The target is a DUF2511 domain-containing protein from Pseudomonas.

Target sequence: MKRMTLSIVVLAMLASGVCGAERKSLKVSSKDYGDDWPFTVASVDLLCFGPSPKALARTSDGTVYALSGSARSHAKDHGWSDGEDITKPNPTMPSIKMDYSDIVQRAQALCGDA

Starting antibody Fv, with the heavy and light chains each numbered sequentially: VH: QVQLQESGPGLVAPSQSLSITCTVSGFSLTSYNVNWVRQPPGKGLEWLGMIRKNGNTYYNSALKSRLSISKDNSKSQVFLKMNSLHTDDTARYYCARKIAEVMDYWGQGTTLTVSS VL: DIVLTQSPASLSASVGETVTITCRASGNIDKRLAWYQQKQGKSPQLLVYYTSFLADGVPSRFSGSGSGTQYSLKINSLQPEDFGSYYCQHGFDGLSTFGGGTKLEIK

All structures and effects on binding described here are computed predictions, not measurements.

## Trial 1: heavy position 100

Heavy p.Ala100Ser, in CDR-H3, gives a large predicted gain in affinity. Alanine only rests against target Ile96. Serine keeps that contact and adds hydrogen bonds to target Asn90 and to the backbone of target Lys97 and Asp99, while heavy Tyr32 gains a hydrogen bond and close contact with target Thr92. A small hydroxyl probably suits this loop because it reaches polar groups without crowding them. The mutation enters the working design.

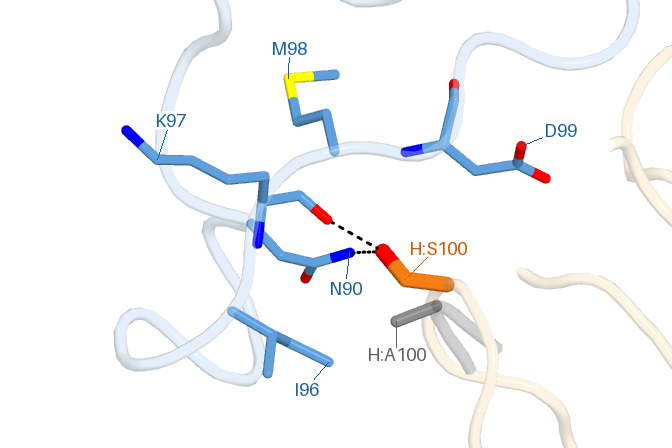
Heavy p.Ala100Ser near target Asn90, Ile96, Lys97 and Asp99, with the old side chain gray, the new one orange and the target's residues blue. Each close-up shows one of several predicted models, with close polar atoms joined by dashes; the text follows the consensus of the predictions, so the two can differ.

## Trial 2: light position 50

Light p.Tyr50Phe, in CDR-L2, leaves predicted affinity about the same. Either ring lies against target Ile96, which suggests that the hydrophobic surface makes the contact and the hydroxyl adds little. The working design keeps tyrosine.

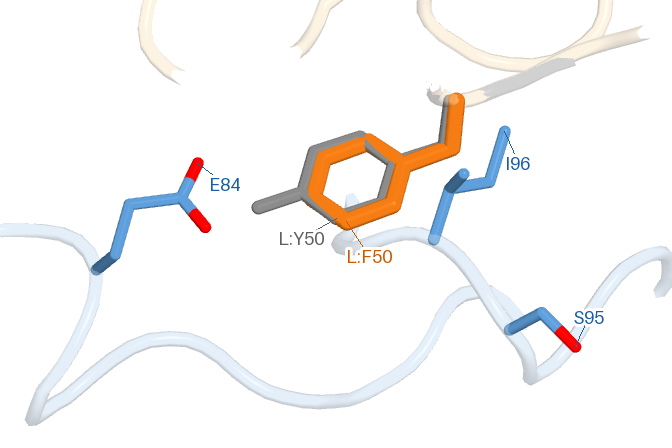
Light p.Tyr50Phe with target Glu84, Ser95 and Ile96.

## Trial 3: light position 93

With light p.Asp93Glu, in CDR-L3, no real change in affinity is expected. Like aspartate, glutamate touches target Ser68 and hydrogen bonds to the backbone of target Gly69. It also reaches target Val104, to no evident benefit. The site seems to accept a carboxylate at either length, and aspartate stays.

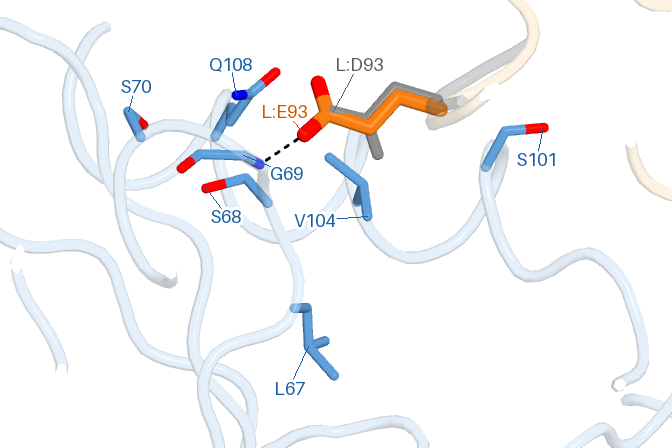
Light p.Asp93Glu with target Ser68, Gly69 and Val104.

## Trial 4: heavy position 97

Heavy p.Arg97Pro, at the base of CDR-H3, is expected to reduce affinity greatly. Arginine only grazes target Thr92, yet with proline the complex cannot be modelled reliably, so there are no new contacts to compare. Proline restricts the backbone and has no amide hydrogen to donate, so it may distort the loop that carries heavy Ser100. The mutation is dropped.

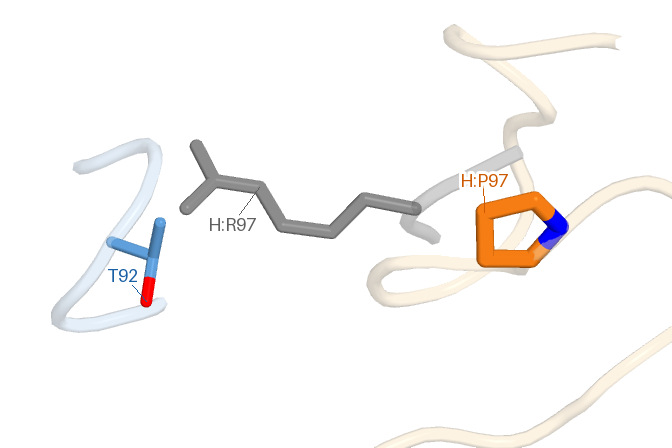
Heavy p.Arg97Pro with target Thr92.

## Trial 5: heavy position 52

Heavy p.Arg52Ser, in CDR-H2, is expected to enhance affinity. Arginine forms salt bridges with target Asp99 and Asp102 and a hydrogen bond to target Ser101, whereas serine just hydrogen bonds to target Asp102. Heavy Lys53 settles against target Asp36, but heavy Tyr32, heavy Tyr58 and light Phe92 each give up some contact.

These changes do not readily explain the result. Possibly the bulk of arginine, or the cost of stripping water from its charge, outweighs its salt bridges. Serine joins the working design.

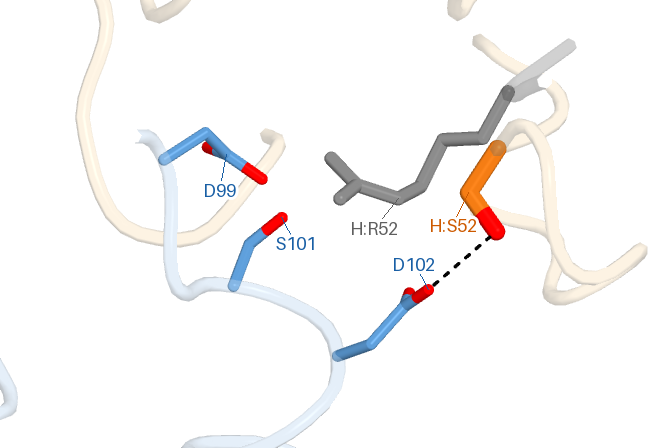
Heavy p.Arg52Ser with target Asp99, Ser101 and Asp102.

## Trial 6: light position 30

Light p.Asp30Phe, in CDR-L1, brings a predicted gain. Aspartate forms a salt bridge with target Arg72; phenylalanine instead lies along target Arg72 and Ser73. Heavy Tyr32 also regains close contact with target Thr92, as does light Phe92 with target Gly69. An aromatic ring can cover arginine's long side chain and interact favorably with its charge, which may be worth more than an ion pair competing with water. Phenylalanine is carried forward.

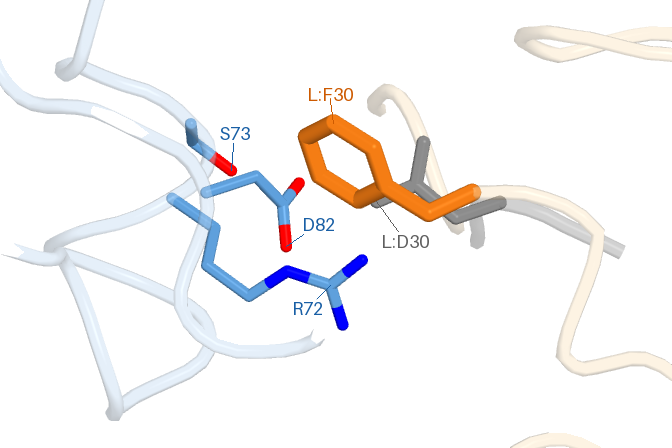
Light p.Asp30Phe with target Arg72, Ser73 and Asp82.

## Trial 7: light position 50

Light p.Tyr50Phe, now made alongside heavy Ser52 and light Phe30, is again predicted to be neutral. The ring meets target Ile96 with or without its hydroxyl, so the intervening mutations do not appear to alter what this site needs. Tyrosine remains.

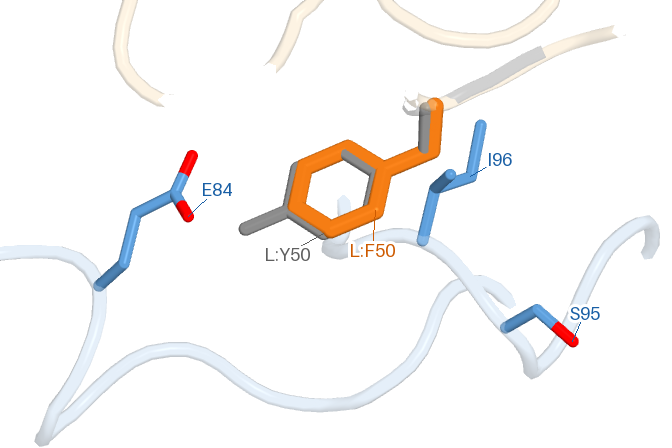
Light p.Tyr50Phe in the updated working design, with target Glu84, Ser95 and Ile96.

## Trial 8: light position 92

Predicted affinity holds roughly steady with light p.Phe92Ile, in CDR-L3. Both side chains sit against target Gly69, although light Phe30 loses touch with target Ser73 after the swap. Glycine leaves the helix backbone exposed, and a branched aliphatic group apparently covers it about as well as a ring. The working design is unchanged.

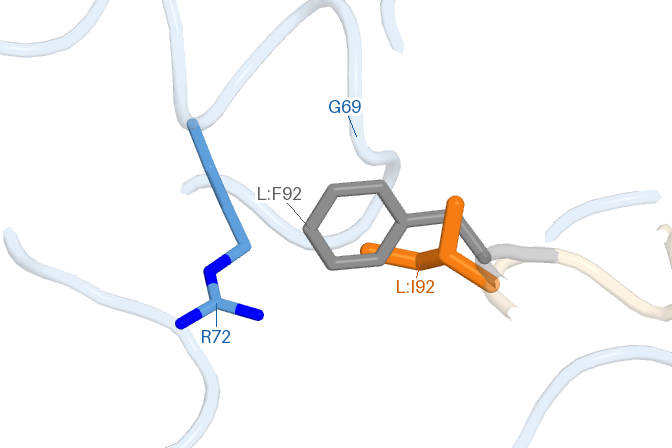
Light p.Phe92Ile with target Gly69 and Arg72.

## Trial 9: light position 93

A large predicted loss follows light p.Asp93Met. In the current working design, aspartate touches target Ser68 and Val104 and hydrogen bonds to the backbone of target Gly69. Methionine loses that bond and lies against target Tyr100, Ser101 and Val104 instead.

Farther away, heavy Tyr32 separates from target Thr92, and heavy Ser100 gains contact with target Ile96 but loses its bond to the backbone of target Asp99. The carboxylate, shared by the tolerated glutamate, may be an anchor that hydrophobic contact cannot replace. Aspartate is retained.

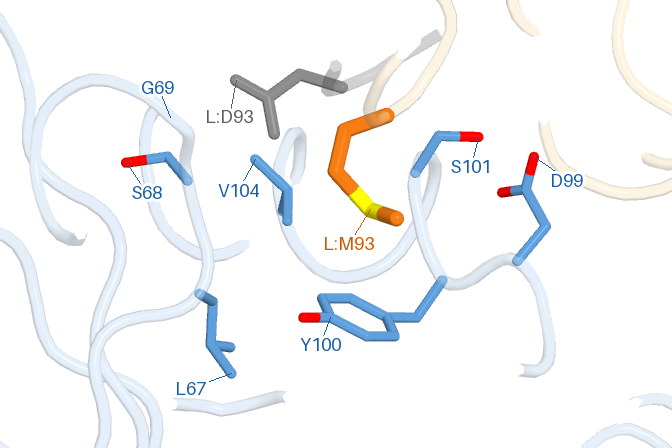
Light p.Asp93Met with target Ser68, Gly69, Tyr100, Ser101 and Val104.

## Trial 10: heavy position 99

Heavy p.Ile99Met, in CDR-H3, is expected to hurt binding. Both residues contact target Thr92 and Met93, so their immediate partners do not explain the difference. However, heavy Tyr32 loses its hold on target Thr92, and heavy Lys53 sits less closely against target Asp36. Branched isoleucine may brace this region better than flexible methionine, and it stays.

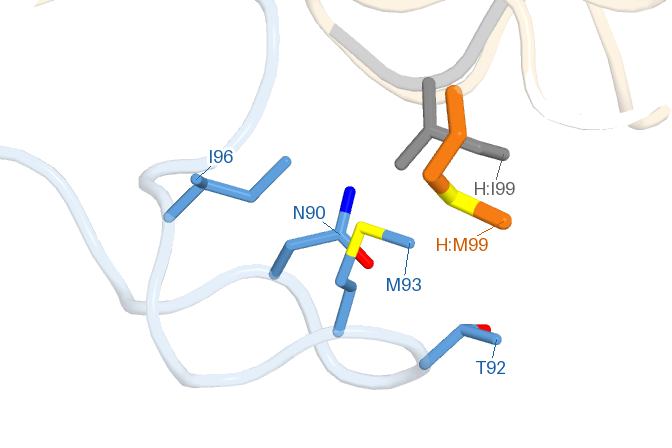
Heavy p.Ile99Met with target Asn90, Thr92, Met93 and Ile96.

## Trial 11: heavy position 100

For heavy p.Ser100Gly, the prediction is a loss of affinity. Serine's hydrogen bonds to target Asn90 and the backbone of target Lys97 and Asp99 disappear, leaving only faint contact with the loop. Heavy Ile99 now reaches target Asn90, while heavy Tyr32 loosens against target Thr92. Since alanine and glycine both fall short of serine, the hydroxyl is probably what matters, beyond small size. Serine is kept.

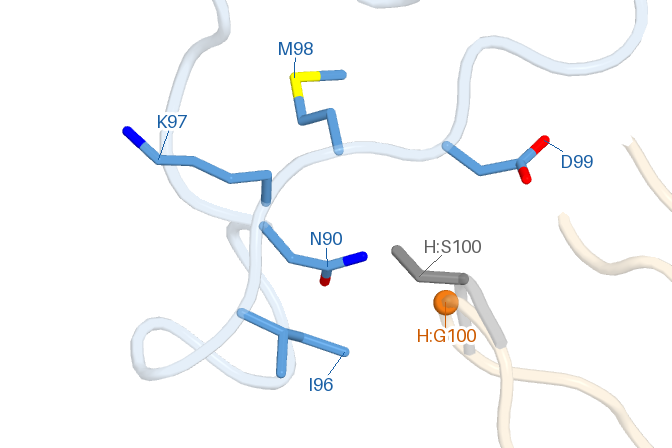
Heavy p.Ser100Gly with target Asn90, Ile96, Lys97 and Asp99.

## Trial 12: heavy position 32

Heavy p.Tyr32Phe, in CDR-H1, makes little predicted difference. The hydrogen bond to target Thr92 goes, but the ring stays against that residue. The bond therefore seems dispensable, and its loss in other trials may be a sign of a shifted interface more than a cause of their outcomes. The working design keeps tyrosine.

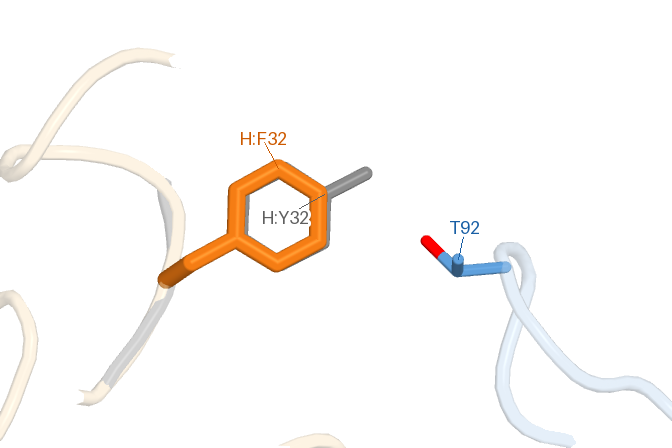
Heavy p.Tyr32Phe with target Thr92.

## Trial 13: light position 30

Light p.Phe30Ala is expected to reduce affinity. Phenylalanine covers target Arg72 and Ser73, whereas alanine makes no lasting contact with the target. Heavy Tyr32 also lets go of target Thr92, although heavy Asn56 picks up target Gln105. With both aspartate and alanine behind phenylalanine, the ring itself probably contributes, beyond simply removing a negative charge. It remains in the working design.

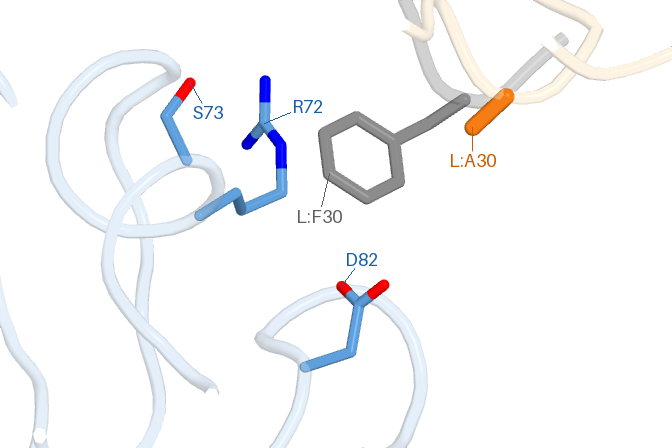
Light p.Phe30Ala with target Arg72, Ser73 and Asp82.

## Trial 14: heavy position 54

Heavy p.Asn54His, in CDR-H2, is expected neither to help nor to hurt appreciably. Histidine preserves asparagine's hydrogen bond to target Asp102, and also touches and hydrogen bonds to target Asp36. The added contacts do not account for the flat result, though they may merely replace interactions with water. Asparagine stays.

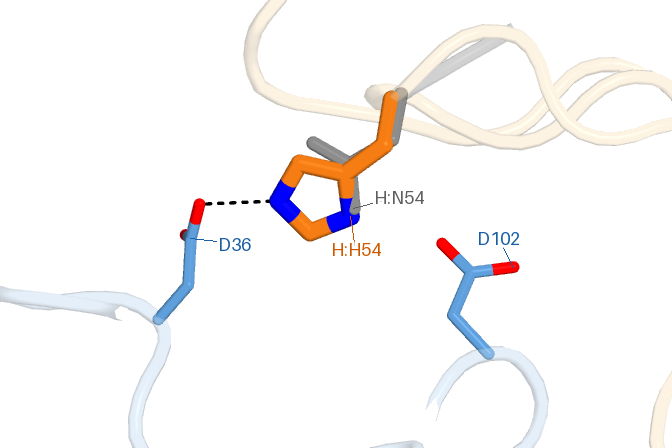
Heavy p.Asn54His with target Asp36 and Asp102.

## Trial 15: light position 93

Light p.Asp93Asn results in a predicted loss. Asparagine keeps the backbone hydrogen bond to target Gly69 and the contact with target Val104, but not the one with target Ser68. Light Phe92 gains target Tyr100, while light Phe30 slips from target Ser73 and heavy Tyr32 loosens against target Thr92.

Glutamate is tolerated here, neutral asparagine fares worse, and nonpolar methionine fares far worse. Negative charge thus appears to matter along with the hydrogen bond, perhaps because it strengthens the interaction with the backbone amide. Aspartate is kept.

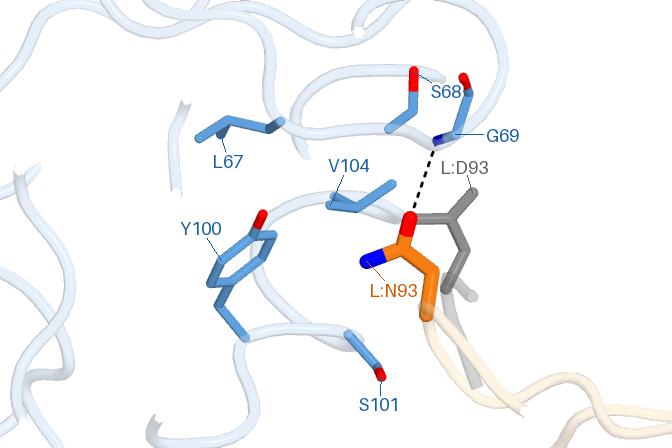
Light p.Asp93Asn with target Ser68, Gly69, Tyr100 and Val104.

## Trial 16: heavy position 104

Heavy p.Asp104Phe, near the end of CDR-H3, is expected to hurt affinity. Aspartate hardly reaches target Met93, whereas phenylalanine rests against it, and light Tyr49 gains a hydrogen bond and close contact with target Ser95. In exchange, heavy Tyr32 loses target Thr92 and heavy Lys53 loosens against target Asp36. In many antibodies this aspartate pairs with the arginine at the loop's base, here heavy Arg97, so replacing it may unsettle CDR-H3. The mutation is not adopted.

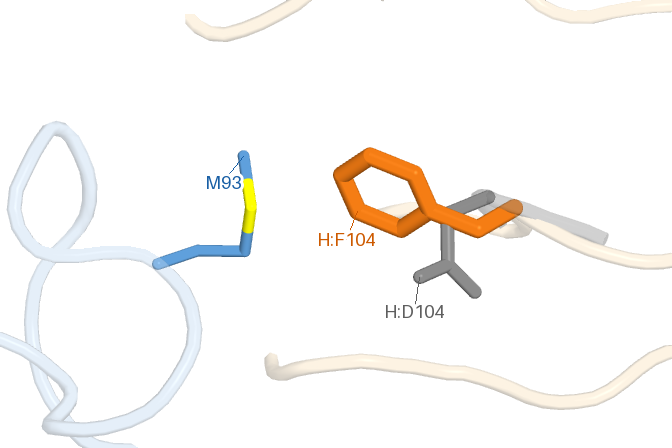
Heavy p.Asp104Phe with target Met93.

## Final design and target preferences

The best design combines heavy p.Ala100Ser, heavy p.Arg52Ser and light p.Asp30Phe. Its interface is modelled with confidence, and it shows a large predicted gain over the starting antibody.

Final sequence: VH: QVQLQESGPGLVAPSQSLSITCTVSGFSLTSYNVNWVRQPPGKGLEWLGMISKNGNTYYNSALKSRLSISKDNSKSQVFLKMNSLHTDDTARYYCARKISEVMDYWGQGTTLTVSS VL: DIVLTQSPASLSASVGETVTITCRASGNIFKRLAWYQQKQGKSPQLLVYYTSFLADGVPSRFSGSGSGTQYSLKINSLQPEDFGSYYCQHGFDGLSTFGGGTKLEIK

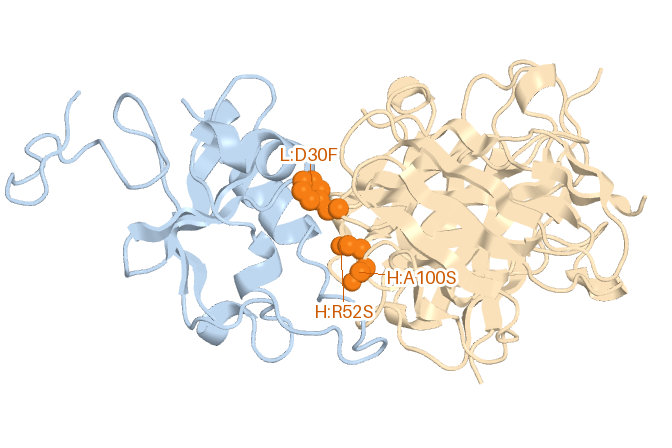
The whole final complex, with the target pale blue, the binder pale orange and the side chains that differ from the start as orange spheres.

Along the target loop from Asn90 to Asp99, the predictions favor a small hydroxyl at heavy 100 for hydrogen bonding, with hydrophobic side chains around it. Heavy Ile99 and Val102 and light Tyr49 cover target Met93. Rings at heavy 32 and light 50 meet target Thr92 and Ile96, and either can be tyrosine or phenylalanine.

At target Asp102, the predictions favor serine over arginine at heavy 52, within a group of neutral hydrogen bond donors that includes heavy Asn54 (or histidine), Asn56 and Tyr58. The salt bridges from heavy Lys53 to target Asp36 and from light Arg32 to target Glu84 are present in the final model, but no trial tests them.

Around target Gly69 to Ser73, the favored arrangement is an aromatic ring at light 30, phenylalanine or isoleucine at light 92, and an acidic residue at light 93.

The predictions argue against stripping the side chains at heavy 100 or light 30, removing the charge at light 93, or placing methionine at heavy 99. They also disfavor proline at heavy 97 and phenylalanine at heavy 104, where the original residues hardly touch the target but probably support CDR-H3.